# Editing a minibinder against an N-acetyltransferase domain-containing protein

Target, an N-acetyltransferase domain-containing protein: MTAAAMDDYTLREGQDLARDDVVGLYQANRWSSATKPDLLMTALGNSDSVVTAWADDTLIGLGNALSDGALVVYYPHLLVHPDWHGKGVGRAIIARLQERYAGFHQHALISDAEAVGFYQRCGFTKAGDCQAMWIYAGGDG

Starting binder: SRPPTRHEENVMRQLANLRRAARLAEALYERVRRGDPVARKQAEIALRRAGYRVEDVERALERVDDGEAAREARRIKERLEGIVRALQ

Predicted starting complex, target first:
């Protein structure tokens, strides 16, 4: 039995997404990229994979993956509509992405402090003595 | 002519992704045939990825009637399936 069967949602794969659905999900999560919809849709379209979760016709979750196609995959976005938190949607999305990249040498992401436990349950580990390094220009508060 | 729709752009994108994945899988299979001892695991990983790309194209074609894309995806799929059988 999958989380989809218990919580009345289904997973879909692909980047063929309507702008309003995507923007609505990102707005519900207060992500700053919702204010840049052309760039957001371009980024998702250019992603190596996108997995989405749907309650009927409502987009309730999304995760994407960037990859060199051979060795490394990076998961920059994983978000779930706030009304669907705690119901296994995020885990189902990341598990589907992990399956698509089974056997790759490195699966990488950057986690919020509050989500570290979630990702550890998904099989990720903290990267030892490594530190995340970025230049961040997202501009959200 | 008119610009492509979102769905048509998606078919073009997924087919390009399939072509790239198939080229890698085929190149690795040729190394296996020539006796490269490490290429088999690499080929198996590449074939699994290419299999997901075939599914991506097939899903994209549910929204767009594009016979040329469908024929190309089928030819690539058949070549990949032949490699899978040869590796078994």
């Amino acid at each position: 039995m999958t989380a989809a069967a218990m919580d009345d949602y289904t997973l879909r794969e692909g980047q063929d997404l309507a702008r309003d659905d995507v923007v609505g999900l990102y707005q519900a999560n207060r992500w700053s990229s919702a204010t840049k919809p052309d760039l957001l849709m371009t980024a998702l379209g250019n992603s190596d994979s996108v997995v989405t979760a749907w309650a009927d016709d409502t987009l309730i979750g999304l995760g994407n993956a960037l990859s060199d196609g051979a060795l490394v995959v990076y998961y920059p976005h994983l978000l779930v509509h706030p009304d669907w938190h705690g119901k296994g949607v995020g885990r189902a999305i990341i598990a589907r992405l992990q399956e698509r990249y089974a056997g790759f040498h490195q699966h990488a992401l950057i986690s919020d402090a509050e989500a570290v436990g979630f990702y550890q349950r998904c099989g990720f580990t903290k990267a030892g003595d490594c530190q995340a390094m970025w230049i961040y220009a997202g501009g959200d508060g | 002519s008119r610009p492509p729709t979102r769905h048509e752009e998606n078919v073009m994108r997924q087919l390009a992704n399939l072509r790239r994945a198939a080229r890698l899988a085929e190149a690795l299979y040729e190394r296996v045939r020539r006796g490269d001892p490490v290429a088999r695991k690499q080929a198996e990983i590449a074939l699994r990825r290419a299999g997901y790309r075939v599914e991506d194209v097939e899903r994209a074609l549910e929204r767009v009637d594009d016979g040329e894309a469908a024929r190309e995806a089928r030819r690539i799929k058949e070549r990949l399936e032949g490699i899978v059988r040869a590796l078994q």

All structures and outcomes here are model predictions, and none has been checked by experiment.

## Trial 1: Arg59→Asp

The Arg59→Asp variant is predicted to bind less strongly than the starting design. Arg59, on the binder's second helix, forms a salt bridge with target Glu13 and hydrogen-bonds to its backbone, though it also lies near the like-charged target Arg100. With aspartate, the binder cannot be placed reliably. A short acid facing Glu13 plausibly turns attraction into repulsion. Arg59 stays.

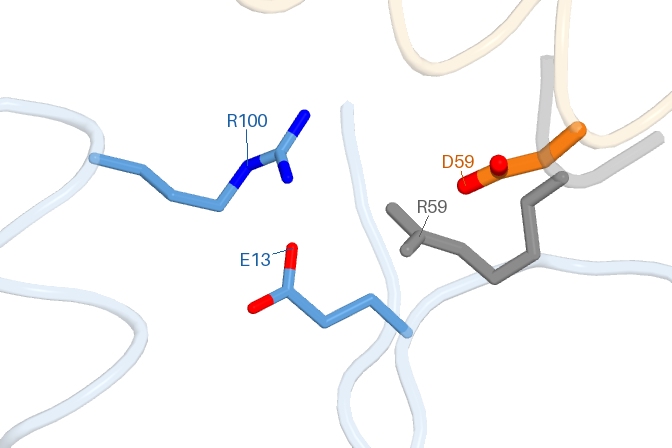
Arg59→Asp with target Glu13 and Arg100, showing the old side chain in gray, the new one in orange and target residues in blue. Dashes in these pictures mark polar contacts in a single prediction; a bond that most other predictions lack is treated as absent in the text.

## Trial 2: Asn17→Lys + Tyr52→Phe

Built from the starting design, the Asn17→Lys + Tyr52→Phe variant is predicted to be the stronger binder. On the first helix, Asn17 has no lasting contact, whereas the longer lysine hydrogen-bonds to target Gln15 and the backbone of target Ser47 and Asp48. On the second helix, Phe52 gives up tyrosine's hydrogen bond to target Glu99 but still lies against Glu99 and Arg100. Lysine's reach is a plausible source of the gain, although this trial cannot separate the edits. Both are carried forward.

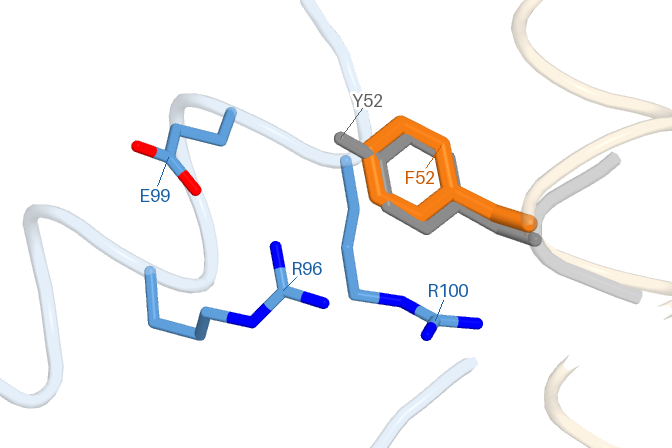
Tyr52→Phe with target Arg96, Glu99 and Arg100.

## Trial 3: Leu24→Tyr

Swapped into the best design so far, Leu24→Tyr is predicted to boost binding. Leu24, on the first helix, only grazes the target loop at Gly69 and Ala70. Tyrosine settles against Ala70, suggesting that the larger side chain closes a gap. Binder Arg6 also trades its salt bridge with target Asp16 for a backbone hydrogen bond. Tyr24 is kept.

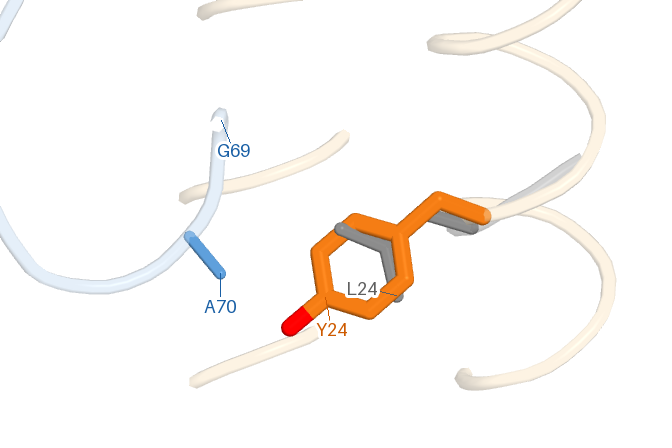
Leu24→Tyr with target Gly69 and Ala70.

## Trial 4: Arg53→Lys

The Arg53→Lys variant is predicted to bind about as strongly as the best design so far. From the second helix, either residue makes a salt bridge with target Asp48 and a hydrogen bond to its backbone, while sitting near target Arg100. A long, positive side chain appears sufficient here. Arg53 stays.

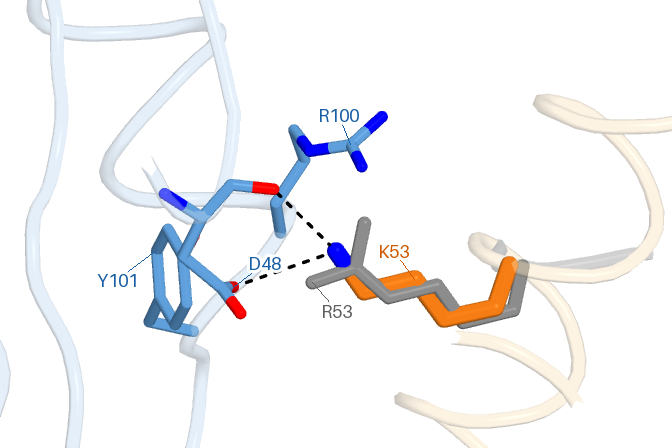
Arg53→Lys with target Asp48, Arg100 and Tyr101.

## Trial 5: Phe52→His

Made from the best design so far, the Phe52→His variant is the weaker binder in the model. Phenylalanine rests against target Glu99 and Arg100, while histidine reaches only Arg100. The smaller, more polar ring probably covers their side-chain carbons less well. Phe52 stays.

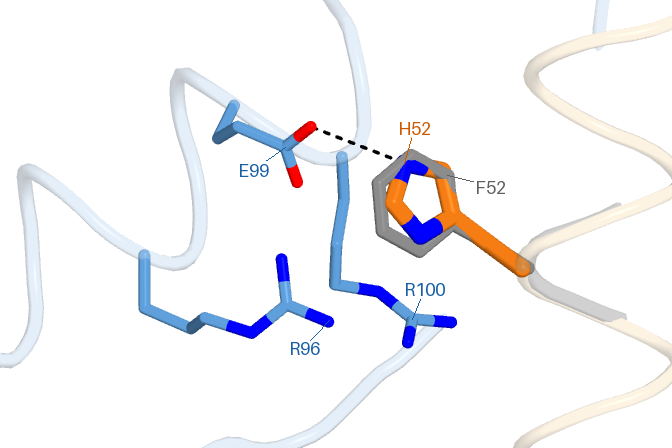
Phe52→His with target Arg96, Glu99 and Arg100.

## Trial 6: Arg6→Lys + His7→Arg

Introduced into the best design so far, Arg6→Lys + His7→Arg is predicted to impair binding. Early in the first helix, Arg6 hydrogen-bonds to the backbone of target Asp16 and touches Asp16 and Ala18; lysine holds none of these contacts. Arg7 replaces histidine's hydrogen bond to Asp16 with a salt bridge, while binder Asn10 and Arg13 slip away from target Asp16 and Gly45, respectively. The new charge pair apparently cannot offset the losses, and neither edit is kept.

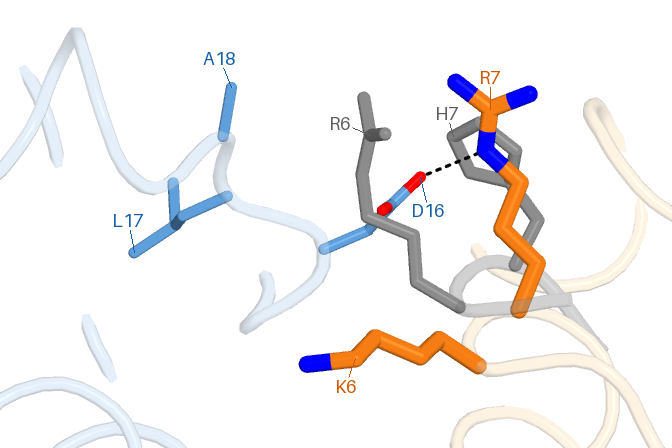
Arg6→Lys + His7→Arg with target Asp16, Leu17 and Ala18.

## Trial 7: Arg6→Tyr + Arg59→Leu

The Arg6→Tyr + Arg59→Leu variant is expected to bind less strongly than the best design so far. Tyr6 still touches target Asp16, but its hydrogen bond moves to the backbone of target Gln15 and the Ala18 contact goes. Leu59 touches target Glu13 without arginine's salt bridge or hydrogen bond. Each edit removes a positive charge beside a target acid, so either could be responsible. Both arginines stay.

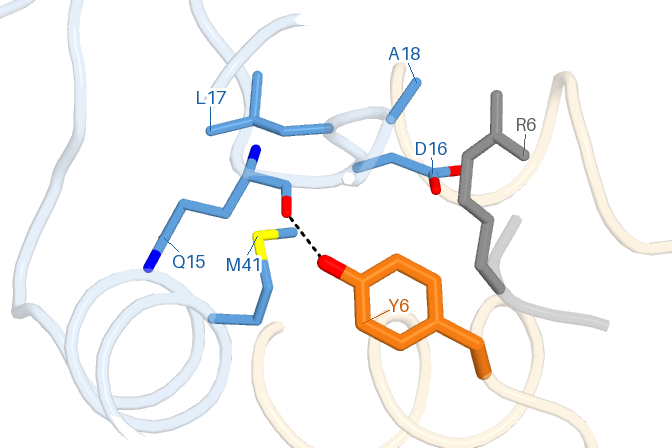
Arg6→Tyr with target Gln15, Asp16, Leu17, Ala18 and Met41.

## Trial 8: Asn10→Lys

Built from the best design so far, the Asn10→Lys variant is predicted to be a far weaker binder. Asn10, on the first helix, sits against target Asp16. Lysine might seem a natural partner for that acid, yet the model finds no dependable binding arrangement. Crowding is possible, but the contacts do not establish a cause. Asn10 stays.

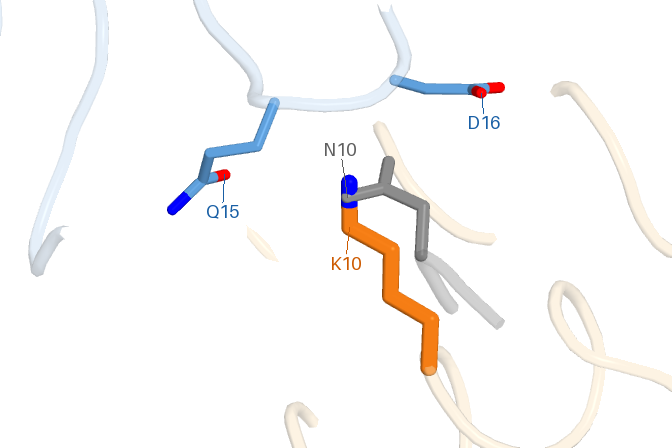
Asn10→Lys with target Gln15 and Asp16.

## Trial 9: Arg13→Lys + Arg59→Phe

Swapped into the best design so far, Arg13→Lys + Arg59→Phe sharply impairs predicted binding. Arg13, on the first helix, touches target Gly45 and hydrogen-bonds to its backbone, while Arg59 pairs with target Glu13. The variant's placement is too uncertain to assign new contacts. Phenylalanine cannot form the salt bridge, but its share of the loss is unknown. Both edits are dropped.

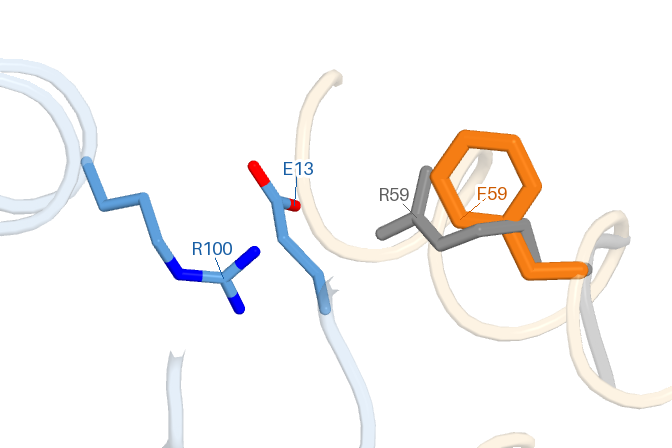
Arg59→Phe with target Glu13 and Arg100.

## Trial 10: Arg49→Tyr

The Arg49→Tyr variant is predicted to bind far more strongly than the best design so far. Arg49, on the second helix, forms a salt bridge with target Asp48 and touches target Gly69 and Phe104. Tyrosine holds Asp48 through a hydrogen bond, keeps the other contacts and adds target Tyr101. The site seems to suit a ring that nestles among aromatic neighbours while offering a hydroxyl to the acid. Elsewhere, binder Arg6 regains its salt bridge with target Asp16, and binder Arg13 loosens from target Gly45. Tyr49 is carried forward.

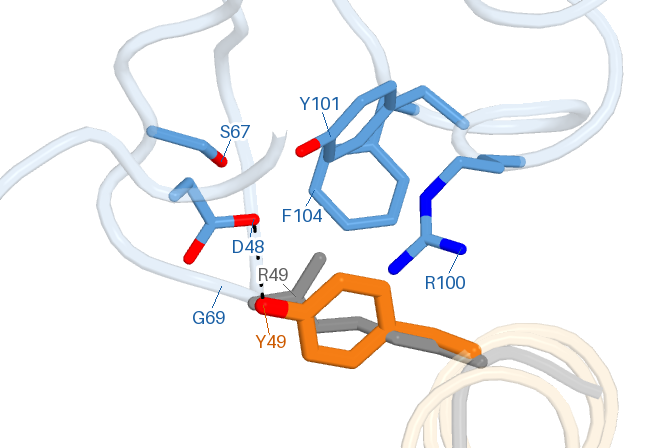
Arg49→Tyr with target Asp48, Ser67, Gly69, Arg100, Tyr101 and Phe104.

## Trial 11: Tyr49→Gln

Made from the best design so far, the Tyr49→Gln variant is the weaker binder by prediction. Glutamine still meets target Tyr101 and Phe104 and hydrogen-bonds to the backbone of target Arg100, but it loses Asp48 and Gly69. This supports the idea that tyrosine's breadth and reach matter. Tyr49 stays.

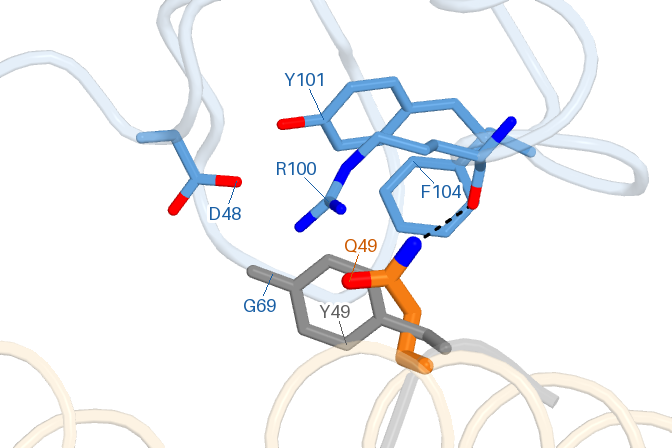
Tyr49→Gln with target Asp48, Gly69, Arg100, Tyr101 and Phe104.

## Trial 12: Phe52→Ile + Asp56→Gly

Introduced into the best design so far, Phe52→Ile + Asp56→Gly is predicted to impair binding greatly. Ile52 keeps target Arg100 but loses Glu99. One turn along the helix, glycine removes Asp56's salt bridge to Arg100, along with its unfavorable closeness to target Glu13. Glycine also tends to destabilize helices. Either edit could contribute, and neither is kept.

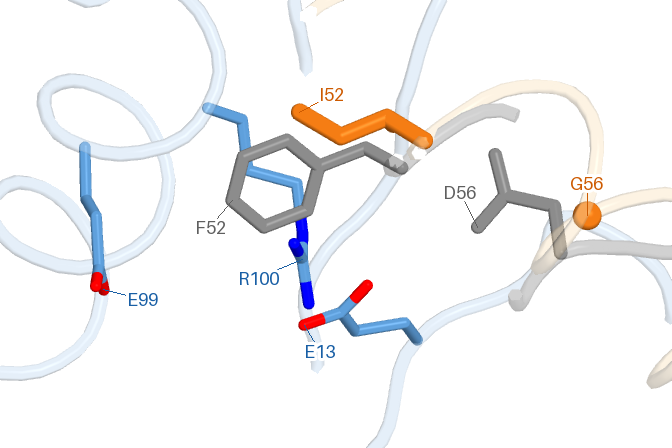
Phe52→Ile + Asp56→Gly with target Glu13, Glu99 and Arg100.

## Trial 13: Phe52→Glu

The Phe52→Glu variant is predicted to bind far less strongly than the best design so far. Glutamate forms salt bridges with target Arg96 and Arg100, but loses the Glu99 contact and brings negative charge near target Glu13. Binder Lys17 also loses its hydrogen bond to target Gln15. In this patch of mixed charge, salt bridges seem a poor substitute for the ring. Phe52 stays.

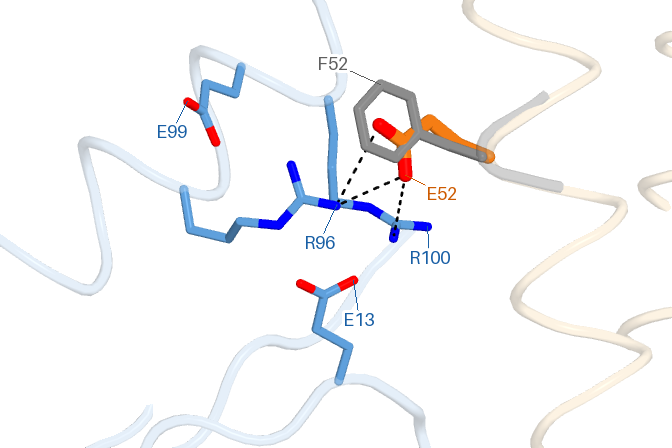
Phe52→Glu with target Glu13, Arg96, Glu99 and Arg100.

## Trial 14: Ile45→His

Built from the best design so far, the Ile45→His variant is computed to be the weaker binder. Ile45, on the second helix, leans against target Gly103 and Phe104, whereas histidine retains only Gly103. Losing the nonpolar contact with Phe104 is the likely cost. Ile45 stays.

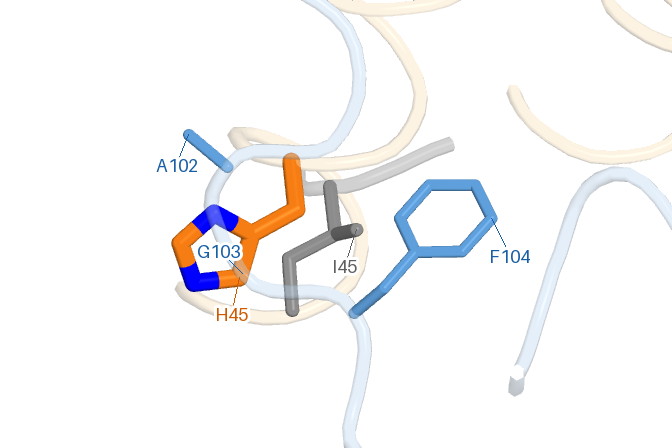
Ile45→His with target Ala102, Gly103 and Phe104.

## Trial 15: Arg48→Ala + Phe52→Val

Swapped into the best design so far, Arg48→Ala + Phe52→Val lowers predicted binding. Arg48, on the second helix, hydrogen-bonds to the backbone of target Glu99, which alanine cannot do. Valine touches target Arg100 but falls short of Glu99. Both edits withdraw from the same residue, and their effects cannot be separated. Neither is kept.

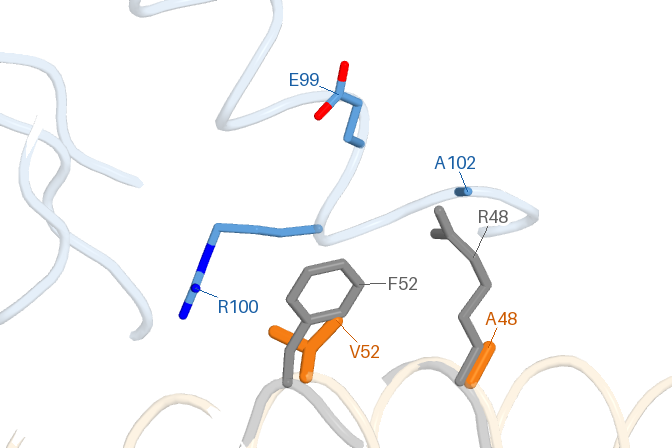
Arg48→Ala + Phe52→Val with target Glu99, Arg100 and Ala102.

## Trial 16: Phe52→Lys

The Phe52→Lys variant is expected to bind less strongly than the best design so far. Lysine lies along target Arg100 but neither touches Glu99 nor forms a salt bridge with it. With both charges now tried, a broad ring looks more useful here than either. Phe52 stays.

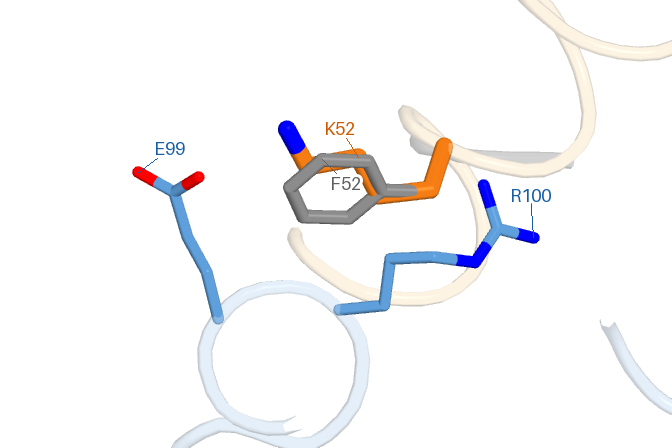
Phe52→Lys with target Glu99 and Arg100.

## Trial 17: Gln14→Phe

Made from the best design so far, the Gln14→Phe variant is predicted to be a much weaker binder. Gln14, on the first helix, hydrogen-bonds to target Gln15. With phenylalanine, no trustworthy complex emerges. The ring cannot make that bond and may be too bulky, though the cause remains uncertain. Gln14 stays.

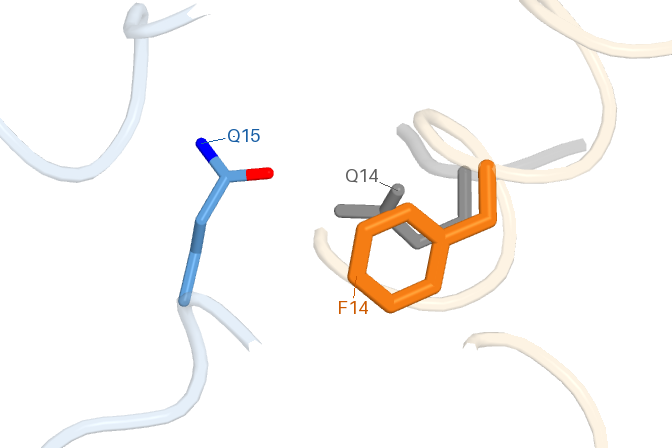
Gln14→Phe with target Gln15, with the variant laid onto the earlier design's pose.

## Trial 18: Phe52→Tyr

Introduced into the best design so far, Phe52→Tyr leaves predicted binding about the same. Tyrosine covers target Glu99 and Arg100 and restores the hydrogen bond to Glu99, so the ring appears to matter more than the hydroxyl. This also points to Lys17 as the source of the gain in trial 2, although the design has since changed. Phe52 stays.

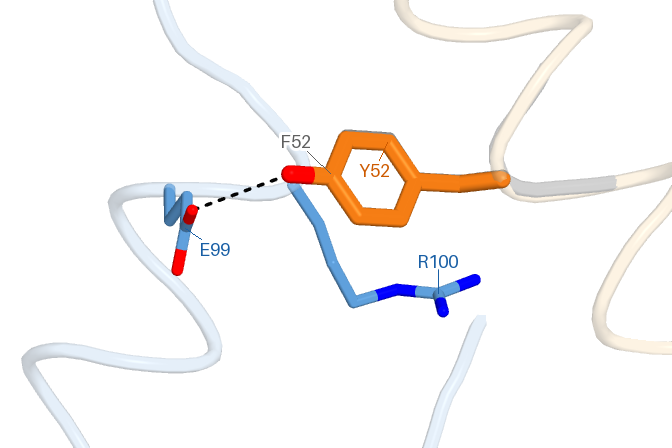
Phe52→Tyr with target Glu99 and Arg100.

## Trial 19: Arg13→Tyr

The Arg13→Tyr variant is predicted to bind about as strongly as the best design so far. Arg13 now only brushes target Gly45. Tyrosine touches target Asn46 and hydrogen-bonds to the backbone of Asn46 and Ser47. Meanwhile, binder Lys17 trades its hydrogen bonds to target Gln15 and Ser47 for a salt bridge with target Asp48. Gains and losses may cancel. Arg13 stays.

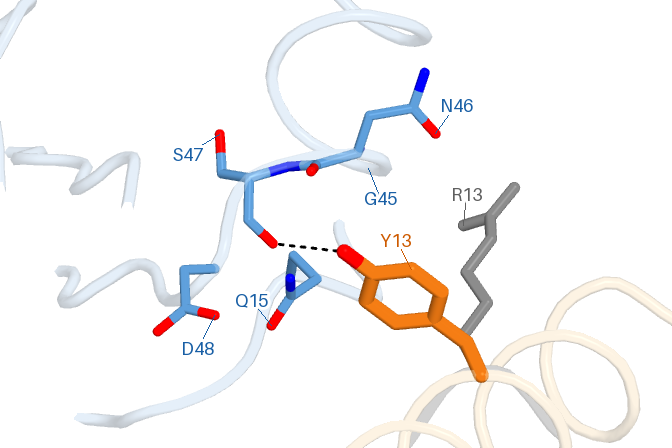
Arg13→Tyr with target Gln15, Gly45, Asn46, Ser47 and Asp48.

## The final design

The best design overall comes from trial 10 and carries Asn17→Lys + Leu24→Tyr + Arg49→Tyr + Tyr52→Phe. It is predicted to bind far more strongly than the starting design, with a confidently modelled interface.

Final binder: SRPPTRHEENVMRQLAKLRRAARYAEALYERVRRGDPVARKQAEIALRYAGFRVEDVERALERVDDGEAAREARRIKERLEGIVRALQ

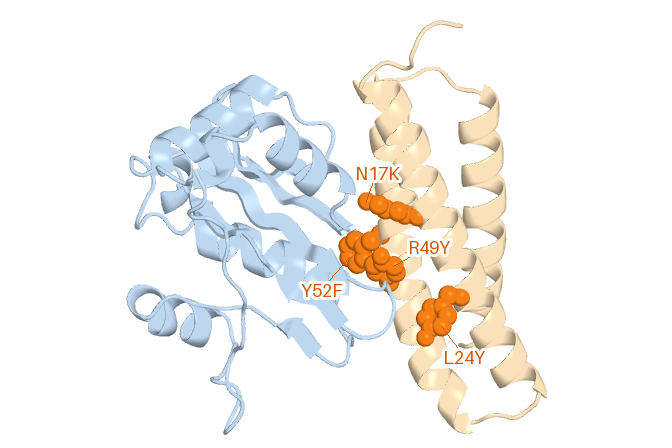
The final complex, with the target in pale blue, the binder in pale orange and side chains that differ from the start as orange spheres.

## What this target wants from a binder

On the binder's second helix, the predictions favor tyrosine at 49, bridging target Asp48 and the Gly69, Tyr101 and Phe104 patch, with nonpolar Ile45 also against Phe104. Position 52 is best served by phenylalanine or tyrosine across target Glu99 and Arg100, and 53 by arginine or lysine for target Asp48. Arg59 is favored beside target Glu13. Binder Arg48 and Asp56 engage target Glu99 and Arg100, respectively, but were only changed alongside other edits.

On the first helix, the predictions favor polar side chains around the target's Gln15–Asp16 loop: Arg6, His7, Asn10, Gln14 and the long Lys17, though 6 and 7 were never varied alone. Tyr24 adds contact with target Ala70, and position 13 accepts arginine or tyrosine.

The predictions disfavor charged or smaller side chains at binder position 52, glutamine at 49, histidine at 45, an acid at 59, lysine at 10 and phenylalanine at 14. A new salt bridge is no guarantee of better predicted binding, especially when it costs a well-fitted ring.